Interviewer: The starting design is a nanobody against a thioredoxin family protein from Chitinophagaceae.

The target sequence is: MKYLVLLLVICSLQARGADTTKLYNPYANAEKDLAALMIRAKAERKHVLVQIGGNWCVWCYKFNAMLQTDSTLKRMLEGSYILYHLNYSKENRNEAMLSRIGFPQRFGFPVLVVLDSAGNRLHTQDNTLLQKGNGYDFEKVKSFLYNWSPVALQACNYKES

The nanobody sequence is: QVQLVESGGGLVQAGGSLRLSCAASGLTFSKYVTGWFRQAPGKEREFVAAIFYDGSTDYADSVKGRFTISRDNSKNTQYLQMNSLKPEDTAVYYCAAGRHGDPWDPDGYDYWGQGTQVTVSS

Co-folded model of the target and the binder:
């Protein structure tokens, strides 16, 4: 009885939480959020993977679902990146932030920007190049996550570079 | 071979109502963001309404409360119910479907109908 009531309360709180069913928060302060994530990324030796899109965006949900449900991709993502969903919608187009990270919206949505822990833009990924049929290509997404990871960019992994 | 075919336009007096329909072939509406745009003479094509991934809707401020967008996925058809029509609603109305673009911007849509004329007389 006691634990059943507690479980119901936990489920209720998650269902009403700021983003349990929604992928993006149109009212978030992206500058403040990314600043906090840069501190965490530095401490954890990770990059920040920024997924720009909105709650209106079918392919944004498909991409996020693949990253969260495939065990290999989820391990690679969590091992090397902090994922941030940067909102683009009528309520908030985040124009100042998008300008600072190189106008990635020109690729359509979703679009992916990789930042290092110092906030430098390492890569802008056209998400359509990762797609296959009505979903995403596993090998291309896996390669993308490895190629822009901190370990892949360390000079000590390359003898002559 | 994607086709979007609008119907239901016409001439109506101010305060009246019209219901626009858009039937799609060659694509499945439920897999797209779908919407309605309009273009009055001498003006740019502008956003009217859209249905998003989660079934939620949005409207231009100028039509909010008067227009209702809906979609019947079993018929692969979307609708625009237009109530309390005003002369400024006079335009060609276009059905649109898109996947990756900004749903409030005409350039964000991949497929378009040929349009249906709506004329609201004073």
């Amino acid at each position: 009885m006691k634990y059943l009531v507690l479980l119901l309360v936990i489920c209720s709180l998650q269902a009403r939480g700021a983003d349990t069913t929604k992928l993006y928060n149109p009212y978030a302060n992206a500058e403040k959020d990314l600043a906090a994530l840069m501190i965490r990324a530095k401490a954890e030796r990770k990059h920040v993977l920024v997924q720009i899109g909105g709650n209106w965006c079918v392919w944004c949900y498909k991409f996020n679902a693949m990253l969260q449900t495939d065990s290999t991709l989820k391990r690679m993502l969590e091992g090397s990146y902090i994922l941030y969903h940067l909102n683009y919608s009528k309520e908030n187009r985040n124009e100042a932030m998008l300008s600072r990270i190189g106008f990635p919206q020109r690729f359509g949505f979703p679009v992916l920007v990789v930042l290092d822990s110092a906030g430098n833009r390492l890569h802008t990924q056209d998400n359509t190049l990762l797609q296959k049929g009505n979903g995403y290509d596993f090998e291309k997404v896996k390669s993308f996550l490895y190629n822009w990871s901190p370990v892949a960019l360390q000079a000590c992994n390359y003898k002559e570079s | 071979q994607v086709q979007l075919v609008e119907s239901g336009g016409g001439l109506v007096q101010a305060g009246g109502s019209l219901r626009l329909s858009c039937a799609a072939s060659g694509l499945t509406f439920s897999k797209y963001v779908t919407g309605w745009f309009r273009q009055a003479p001498g003006k740019e094509r502008e956003f009217v309404a859209a249905i998003f991934y989660d079934g939620s809707t949005d409207y231009a401020d100028s039509v909010k409360g008067r227009f209702t967008i809906s979609r019947d996925n079993s018929k692969n058809t979307q609708y625009l119910q237009m109530n309390s029509l005003k002369p400024e609603d006079t335009a060609v109305y276009y059905c649109a479907a898109g996947r990756h673009g900004d749903p409030w911007d005409p350039d964000g849509y991949d497929y378009w109908g040929q349009g249906t004329q709506v004329t609201v007389s004073s």

How does it sit?

Designer: I number each chain sequentially, without an antibody scheme. The structures and all changes in binding are computed, not measured.

The binder's Val33 in CDR1, Phe52 in CDR2, and Pro103 and Trp104 in CDR3 gather around the target's Trp56. Its Arg99 and His100 lie against the target's helical Trp59, and its Tyr53 against Val58 and Tyr61. On the polar side, the binder's Asp102 pairs with the target's Arg93, and its Asp58 with Lys90.

Interviewer: Take the binder substitution Asp102Thr. Besides that salt bridge, the aspartate packs against and hydrogen-bonds to the target's Tyr88. What is the impact on binding?

Designer: Predicted binding strength falls sharply, and the variant has no reliable placement. Threonine is neutral and branched, so it probably cannot reproduce the carboxylate's interactions.

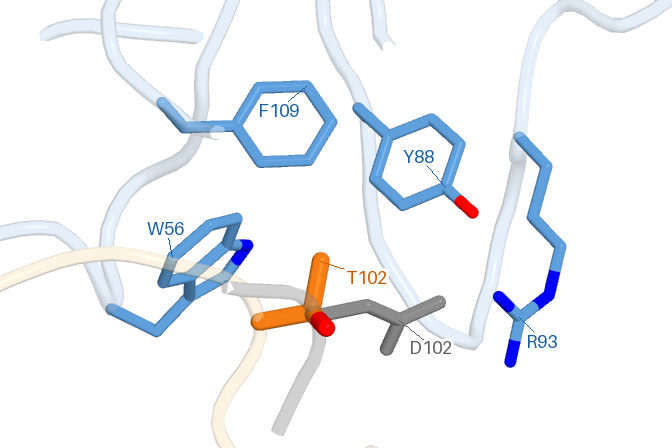
Asp102Thr near Trp56, Tyr88, Arg93 and Phe109, with the old side chain gray, the new one orange and target residues blue. In every panel, a dashed line is a polar contact in that particular model; the description keeps to bonds found in a majority of the models.

Interviewer: Phe52 rests against the target's Trp56. Any binding penalty from Phe52Arg?

Designer: Yes, a large predicted penalty, with no trustworthy pose. A flexible, charged side chain is probably a poor replacement for a ring beside that tryptophan.

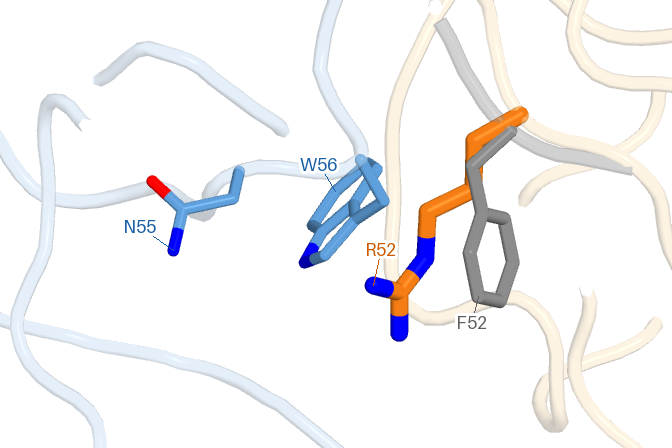
Phe52Arg laid onto the earlier pose, near the target's Asn55 and Trp56.

Interviewer: Pro103 also leans on the target's Trp56. Gain, loss or no change from Pro103Lys?

Designer: A large predicted loss, and again the docking is uncertain. Proline offers a compact nonpolar surface and restrains the loop; lysine may sacrifice both.

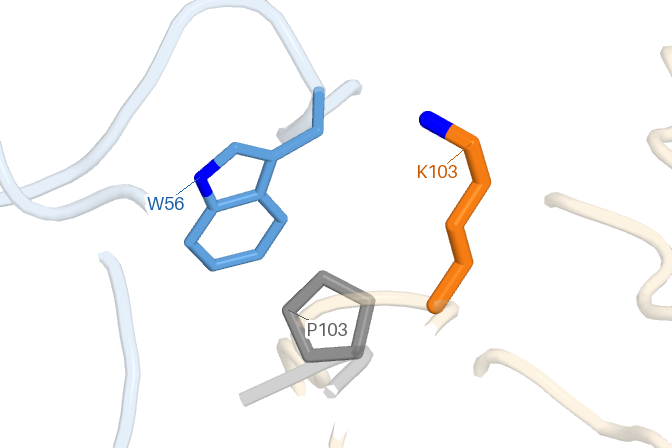
Pro103Lys beside the target's Trp56.

Interviewer: In CDR1, Lys31 only grazes the target's Val58 and Asn134. Does Lys31Asn bring stronger binding than the starting design has?

Designer: Yes, much stronger predicted binding, so it becomes the best design so far. Asn31 makes a backbone hydrogen bond to the target's Trp59 and also hydrogen-bonds to its Lys62, although the binder's Tyr59 loses a backbone hydrogen bond to the target's Lys90. A short polar group likely suits Lys62 better than another positive charge does.

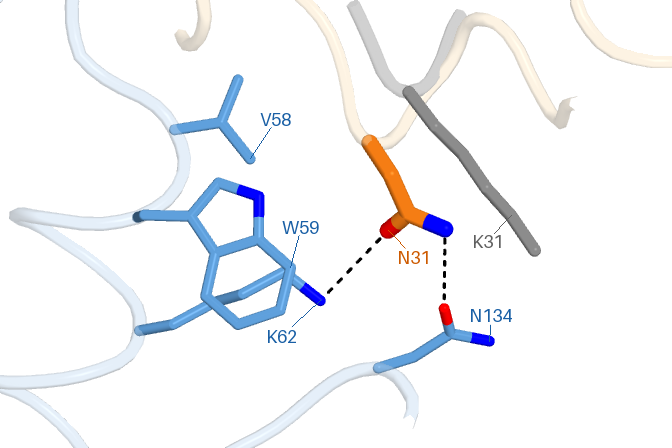
Lys31Asn with the target's Val58, Trp59, Lys62 and Asn134.

Interviewer: With Asn31 carried forward, Asp102 still engages the target's Tyr88 and Arg93. How does Asp102Pro affect binding strength?

Designer: It decreases greatly in the prediction. Proline settles against the target's Trp56 and Phe109, and the binder's Asn31 and Trp104 gain packing. But the aspartate's interactions disappear, as does a backbone hydrogen bond between the binder's Tyr53 and the target's Trp56. The added packing apparently cannot compensate.

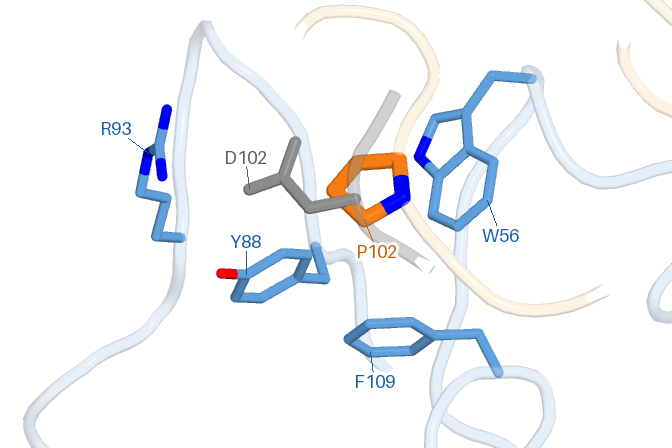
Asp102Pro among the target's Trp56, Tyr88, Arg93 and Phe109.

Interviewer: In this design, CDR2's Asp54 forms a salt bridge with the target's Lys22. Is there a penalty for Asp54Leu?

Designer: None; it's a predicted bonus, giving a new best design so far. Leucine has no lasting target contact, while the binder's Asn31 gains packing against the target's Asn134. The contacts don't fully explain the gain, but that salt bridge seems dispensable.

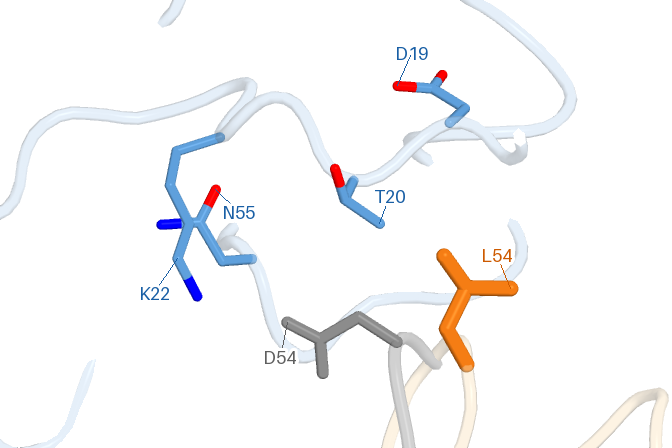
Asp54Leu near the target's Asp19, Thr20, Lys22 and Asn55.

Interviewer: Next door, Tyr53 lies against the target's Val58 and Tyr61 and shares a backbone hydrogen bond with its Trp56. Gain, loss or no change from Tyr53Phe?

Designer: A predicted loss. Phenylalanine keeps all those contacts, so they don't explain it. The hydroxyl is the only chemical difference, which suggests it matters.

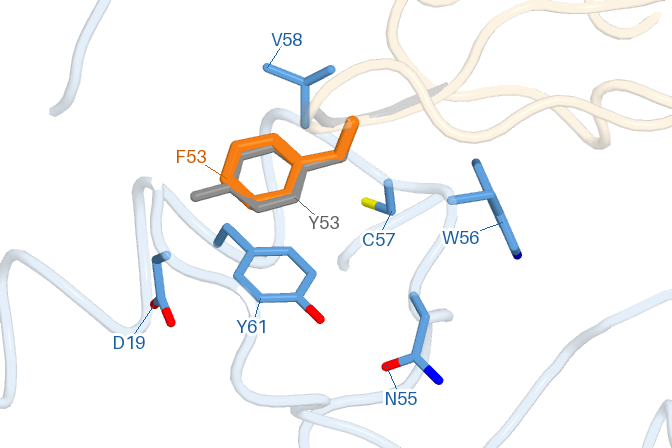
Tyr53Phe with target residues including Asp19, Trp56, Val58 and Tyr61.

Interviewer: Now combine Tyr53His, at that same site, with Asp58Val, which replaces the salt-bridge partner of the target's Lys90. Is binding stronger than in the best design so far?

Designer: No, modelled binding weakens greatly, and the nanobody sits differently. His53 just brushes the target's Gly108, while the binder's Val58 meets the target's Trp56. I can't divide the blame between the substitutions.

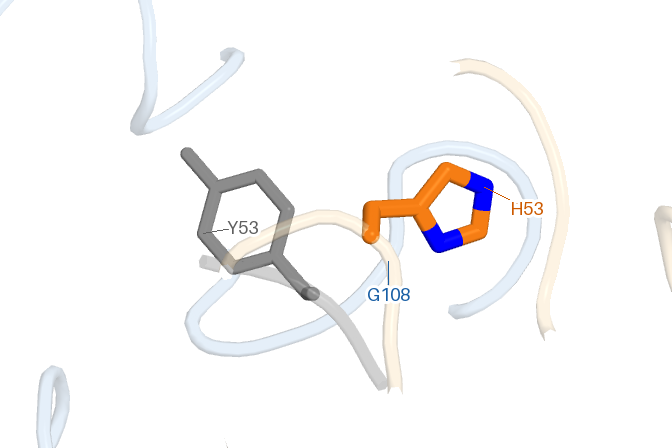
Tyr53His near the target's Gly108, with the old binder laid onto the new pose.

Interviewer: Asp105 in CDR3 has no persistent target contact. What impact does Asp105Lys have?

Designer: Predicted binding is essentially unaffected, and Asp105 stays. The lysine comes near the target's Arg93, a like charge, but may be mobile enough to avoid much cost.

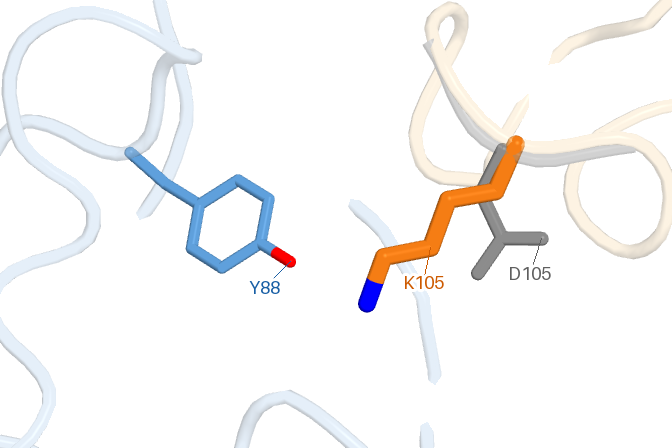
Asp105Lys near the target's Tyr88.

Interviewer: His100 now packs against the target's Trp59 and Thr128. Both its backbone and its side chain hydrogen-bond to the backbone of the target's Phe109. Any penalty from His100Phe?

Designer: Yes, a heavy predicted one. The backbone bond survives, the side-chain bond goes, and packing extends to the target's Gly108, Phe109 and Gln131. My inference is that a larger, wholly nonpolar ring fits poorly beside polar backbone groups, however much it touches.

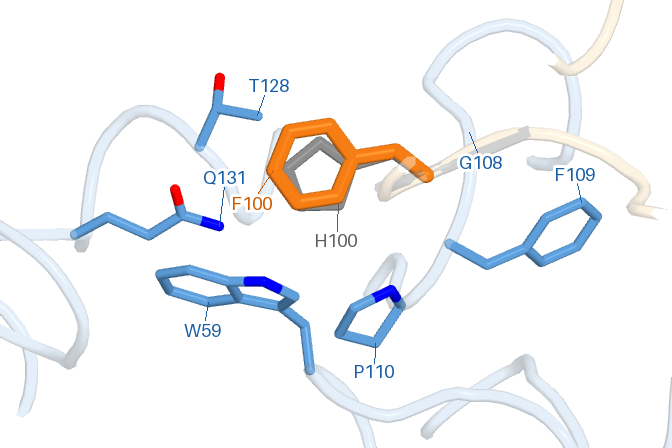
His100Phe with target residues including Trp59, Gly108, Phe109, Thr128 and Gln131.

Interviewer: Neither Leu54 nor CDR3's Gly98 touches the target consistently. Gain, loss or no change from Leu54Gly with Gly98Ser?

Designer: A predicted gain, making this the best design so far. Neither new residue holds a steady contact, so direct interactions don't explain it. Loop shape may be responsible, but neither substitution can take the credit alone.

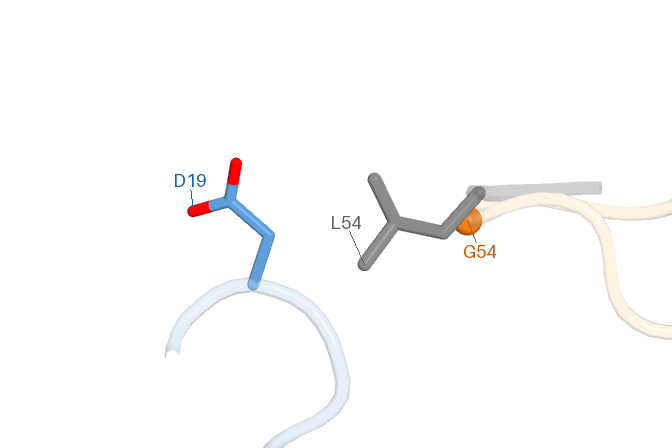
Leu54Gly near the target's Asp19.

Interviewer: Keeping both, take Phe52Arg together with Pro103Ile. Each original residue packs against the target's Trp56. Does that strengthen binding?

Designer: No, it is expected to weaken severely, and no convincing pose emerges. Phe52Arg was already damaging alone, so this says little about isoleucine.

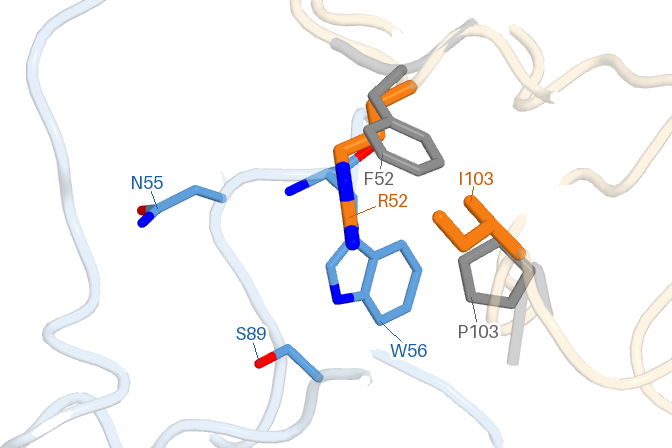
Phe52Arg and Pro103Ile laid onto the earlier pose, near the target's Asn55, Trp56 and Ser89.

Interviewer: Tyr53 retains its earlier contacts and now also packs against the target's Asp19, hydrogen-bonding to its backbone. Asp102 still holds the target's Tyr88 and Arg93. What is the impact of Tyr53Gln with Asp102Gly?

Designer: Predicted binding strength drops steeply, with no dependable placement. Losing the aromatic ring, the carboxylate or both could account for it.

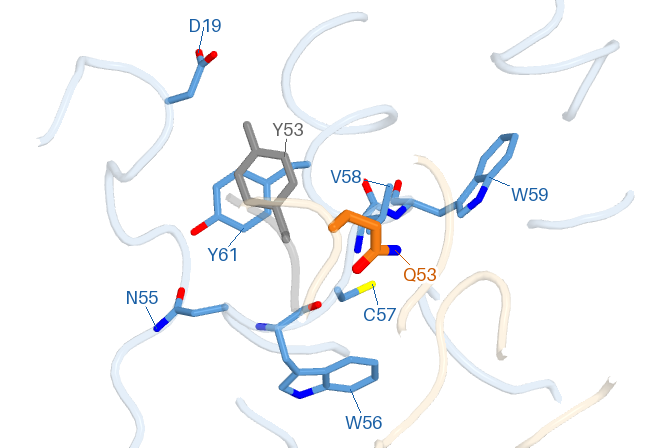
Tyr53Gln laid onto the earlier pose, with target residues including Asp19, Trp56, Val58 and Tyr61.

Interviewer: In CDR1, Ser30 and Tyr32 both skim the target's Val58. Does Ser30Val with Tyr32Arg carry a penalty?

Designer: Yes, the prediction shows a penalty. The replacements skim that valine just as lightly, leaving the cause, and the substitution responsible, unclear.

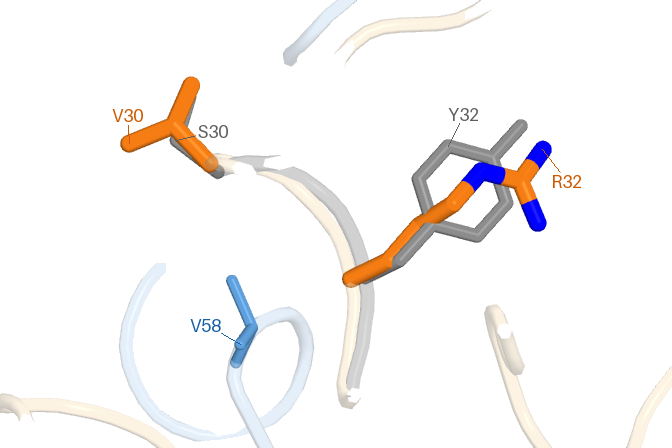
Ser30Val and Tyr32Arg beside the target's Val58.

Interviewer: Asn31 now hydrogen-bonds to the target's Trp59, Lys62 and Asn134, and Val33 packs against its Trp56. Gain, loss or no change from Asn31Asp with Val33Ala?

Designer: No real predicted change, so neither is kept. Asp31 retains the backbone bond to Trp59 and forms a salt bridge with Lys62 but leaves Asn134, while Ala33 falls short of Trp56. The effects could be individually small or could cancel.

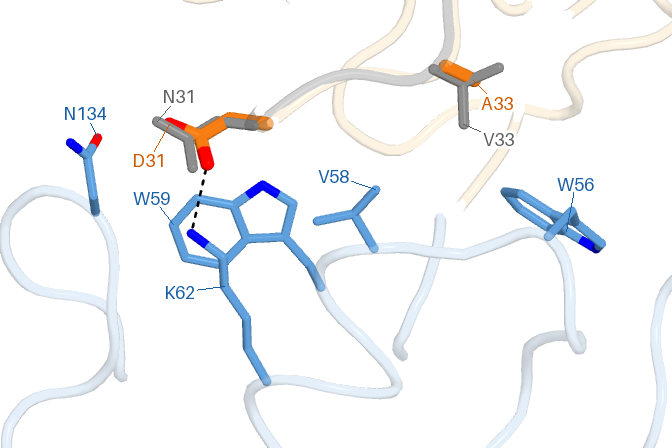
Asn31Asp and Val33Ala with the target's Trp56, Val58, Trp59, Lys62 and Asn134.

Interviewer: Return to His100, against the target's Trp59, Thr128 and Phe109. Does His100Asn bind more strongly than the best design so far?

Designer: No; predicted binding roughly matches it, and histidine stays. Asparagine keeps only the backbone bond to Phe109. The side-chain bond thus seems dispensable, which points to phenylalanine's bulk or nonpolar character as its problem.

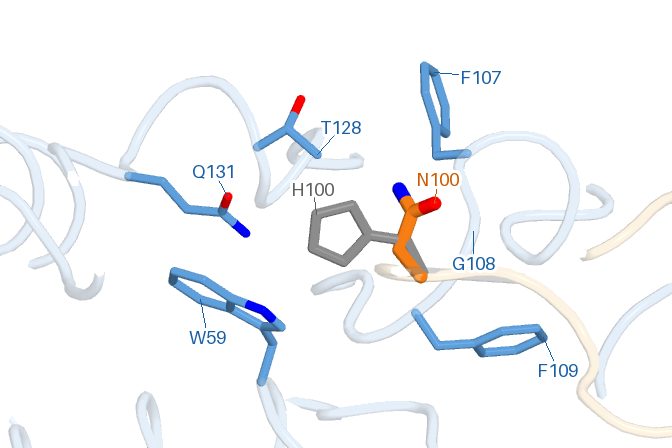
His100Asn with target residues including Trp59, Phe109 and Thr128.

Interviewer: The binder's Asp58 still pairs with the target's Lys90. How does Asp58Tyr affect binding?

Designer: Computed binding is about the same, and the aspartate remains. Tyrosine packs against Lys90, which may make up for the lost salt bridge.

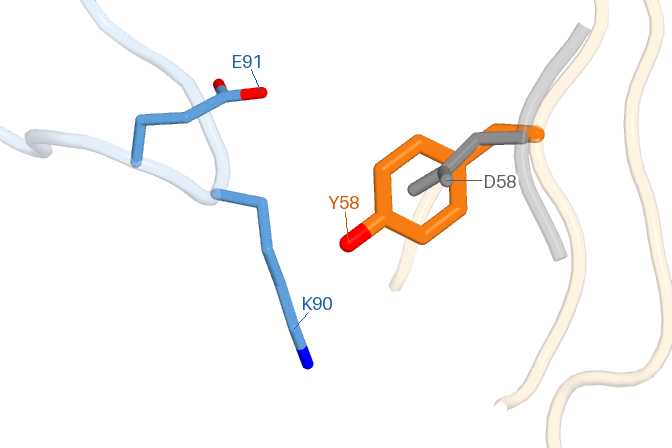
Asp58Tyr beside the target's Lys90 and Glu91.

Interviewer: And Asp102Ile, replacing the partner of the target's Tyr88 and Arg93? Any penalty?

Designer: Yes, a clear predicted penalty. Isoleucine still packs against Tyr88 but loses the hydrogen bond and salt bridge. Nonpolar contact appears to be only a partial replacement.

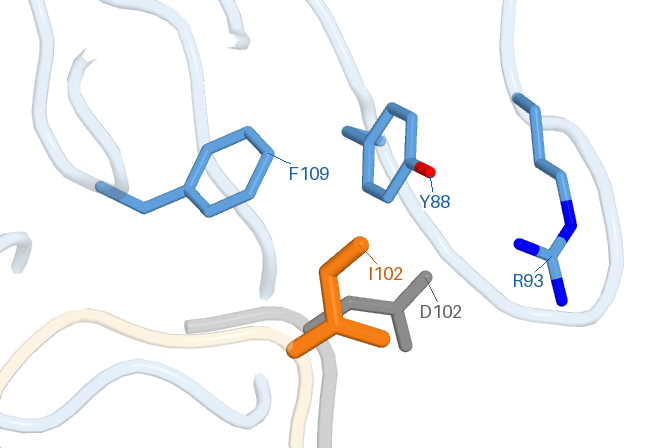
Asp102Ile with the target's Tyr88, Arg93 and Phe109.

Interviewer: Which design comes out best overall?

Designer: The one carrying Lys31Asn, Asp54Gly and Gly98Ser. It is predicted to bind far better than the start, with a confidently modelled interface.

Its sequence is: QVQLVESGGGLVQAGGSLRLSCAASGLTFSNYVTGWFRQAPGKEREFVAAIFYGGSTDYADSVKGRFTISRDNSKNTQYLQMNSLKPEDTAVYYCAASRHGDPWDPDGYDYWGQGTQVTVSS

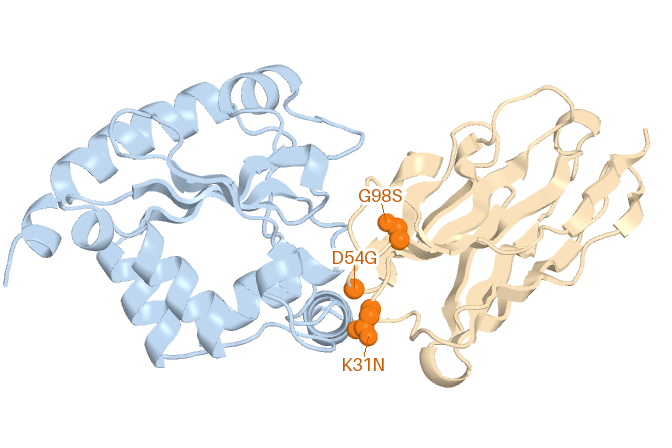
The final complex, with the target pale blue, the binder pale orange and side chains that differ from the start as orange spheres.

Interviewer: What does this target want from a binder?

Designer: The predictions favor surrounding the target's Trp56 with the binder's Phe52, Pro103 and Trp104, though the last was never varied. They favor tyrosine at binder position 53, against the target's Val58 and Tyr61, and aspartate at 102, facing its Tyr88 and Arg93. Binder position 31 suits a short polar residue near the target's Lys62, and position 100 a modest polar one with its backbone bonded to the target's Phe109.

Binder positions 58 and 105 look more tolerant. Position 54 needs no salt bridge, and glycine there is favored together with Ser98. The predictions argue against long, positively charged side chains at binder positions 31, 52 and 103, phenylalanine at 100, and giving up either Tyr53's hydroxyl or Asp102's carboxylate.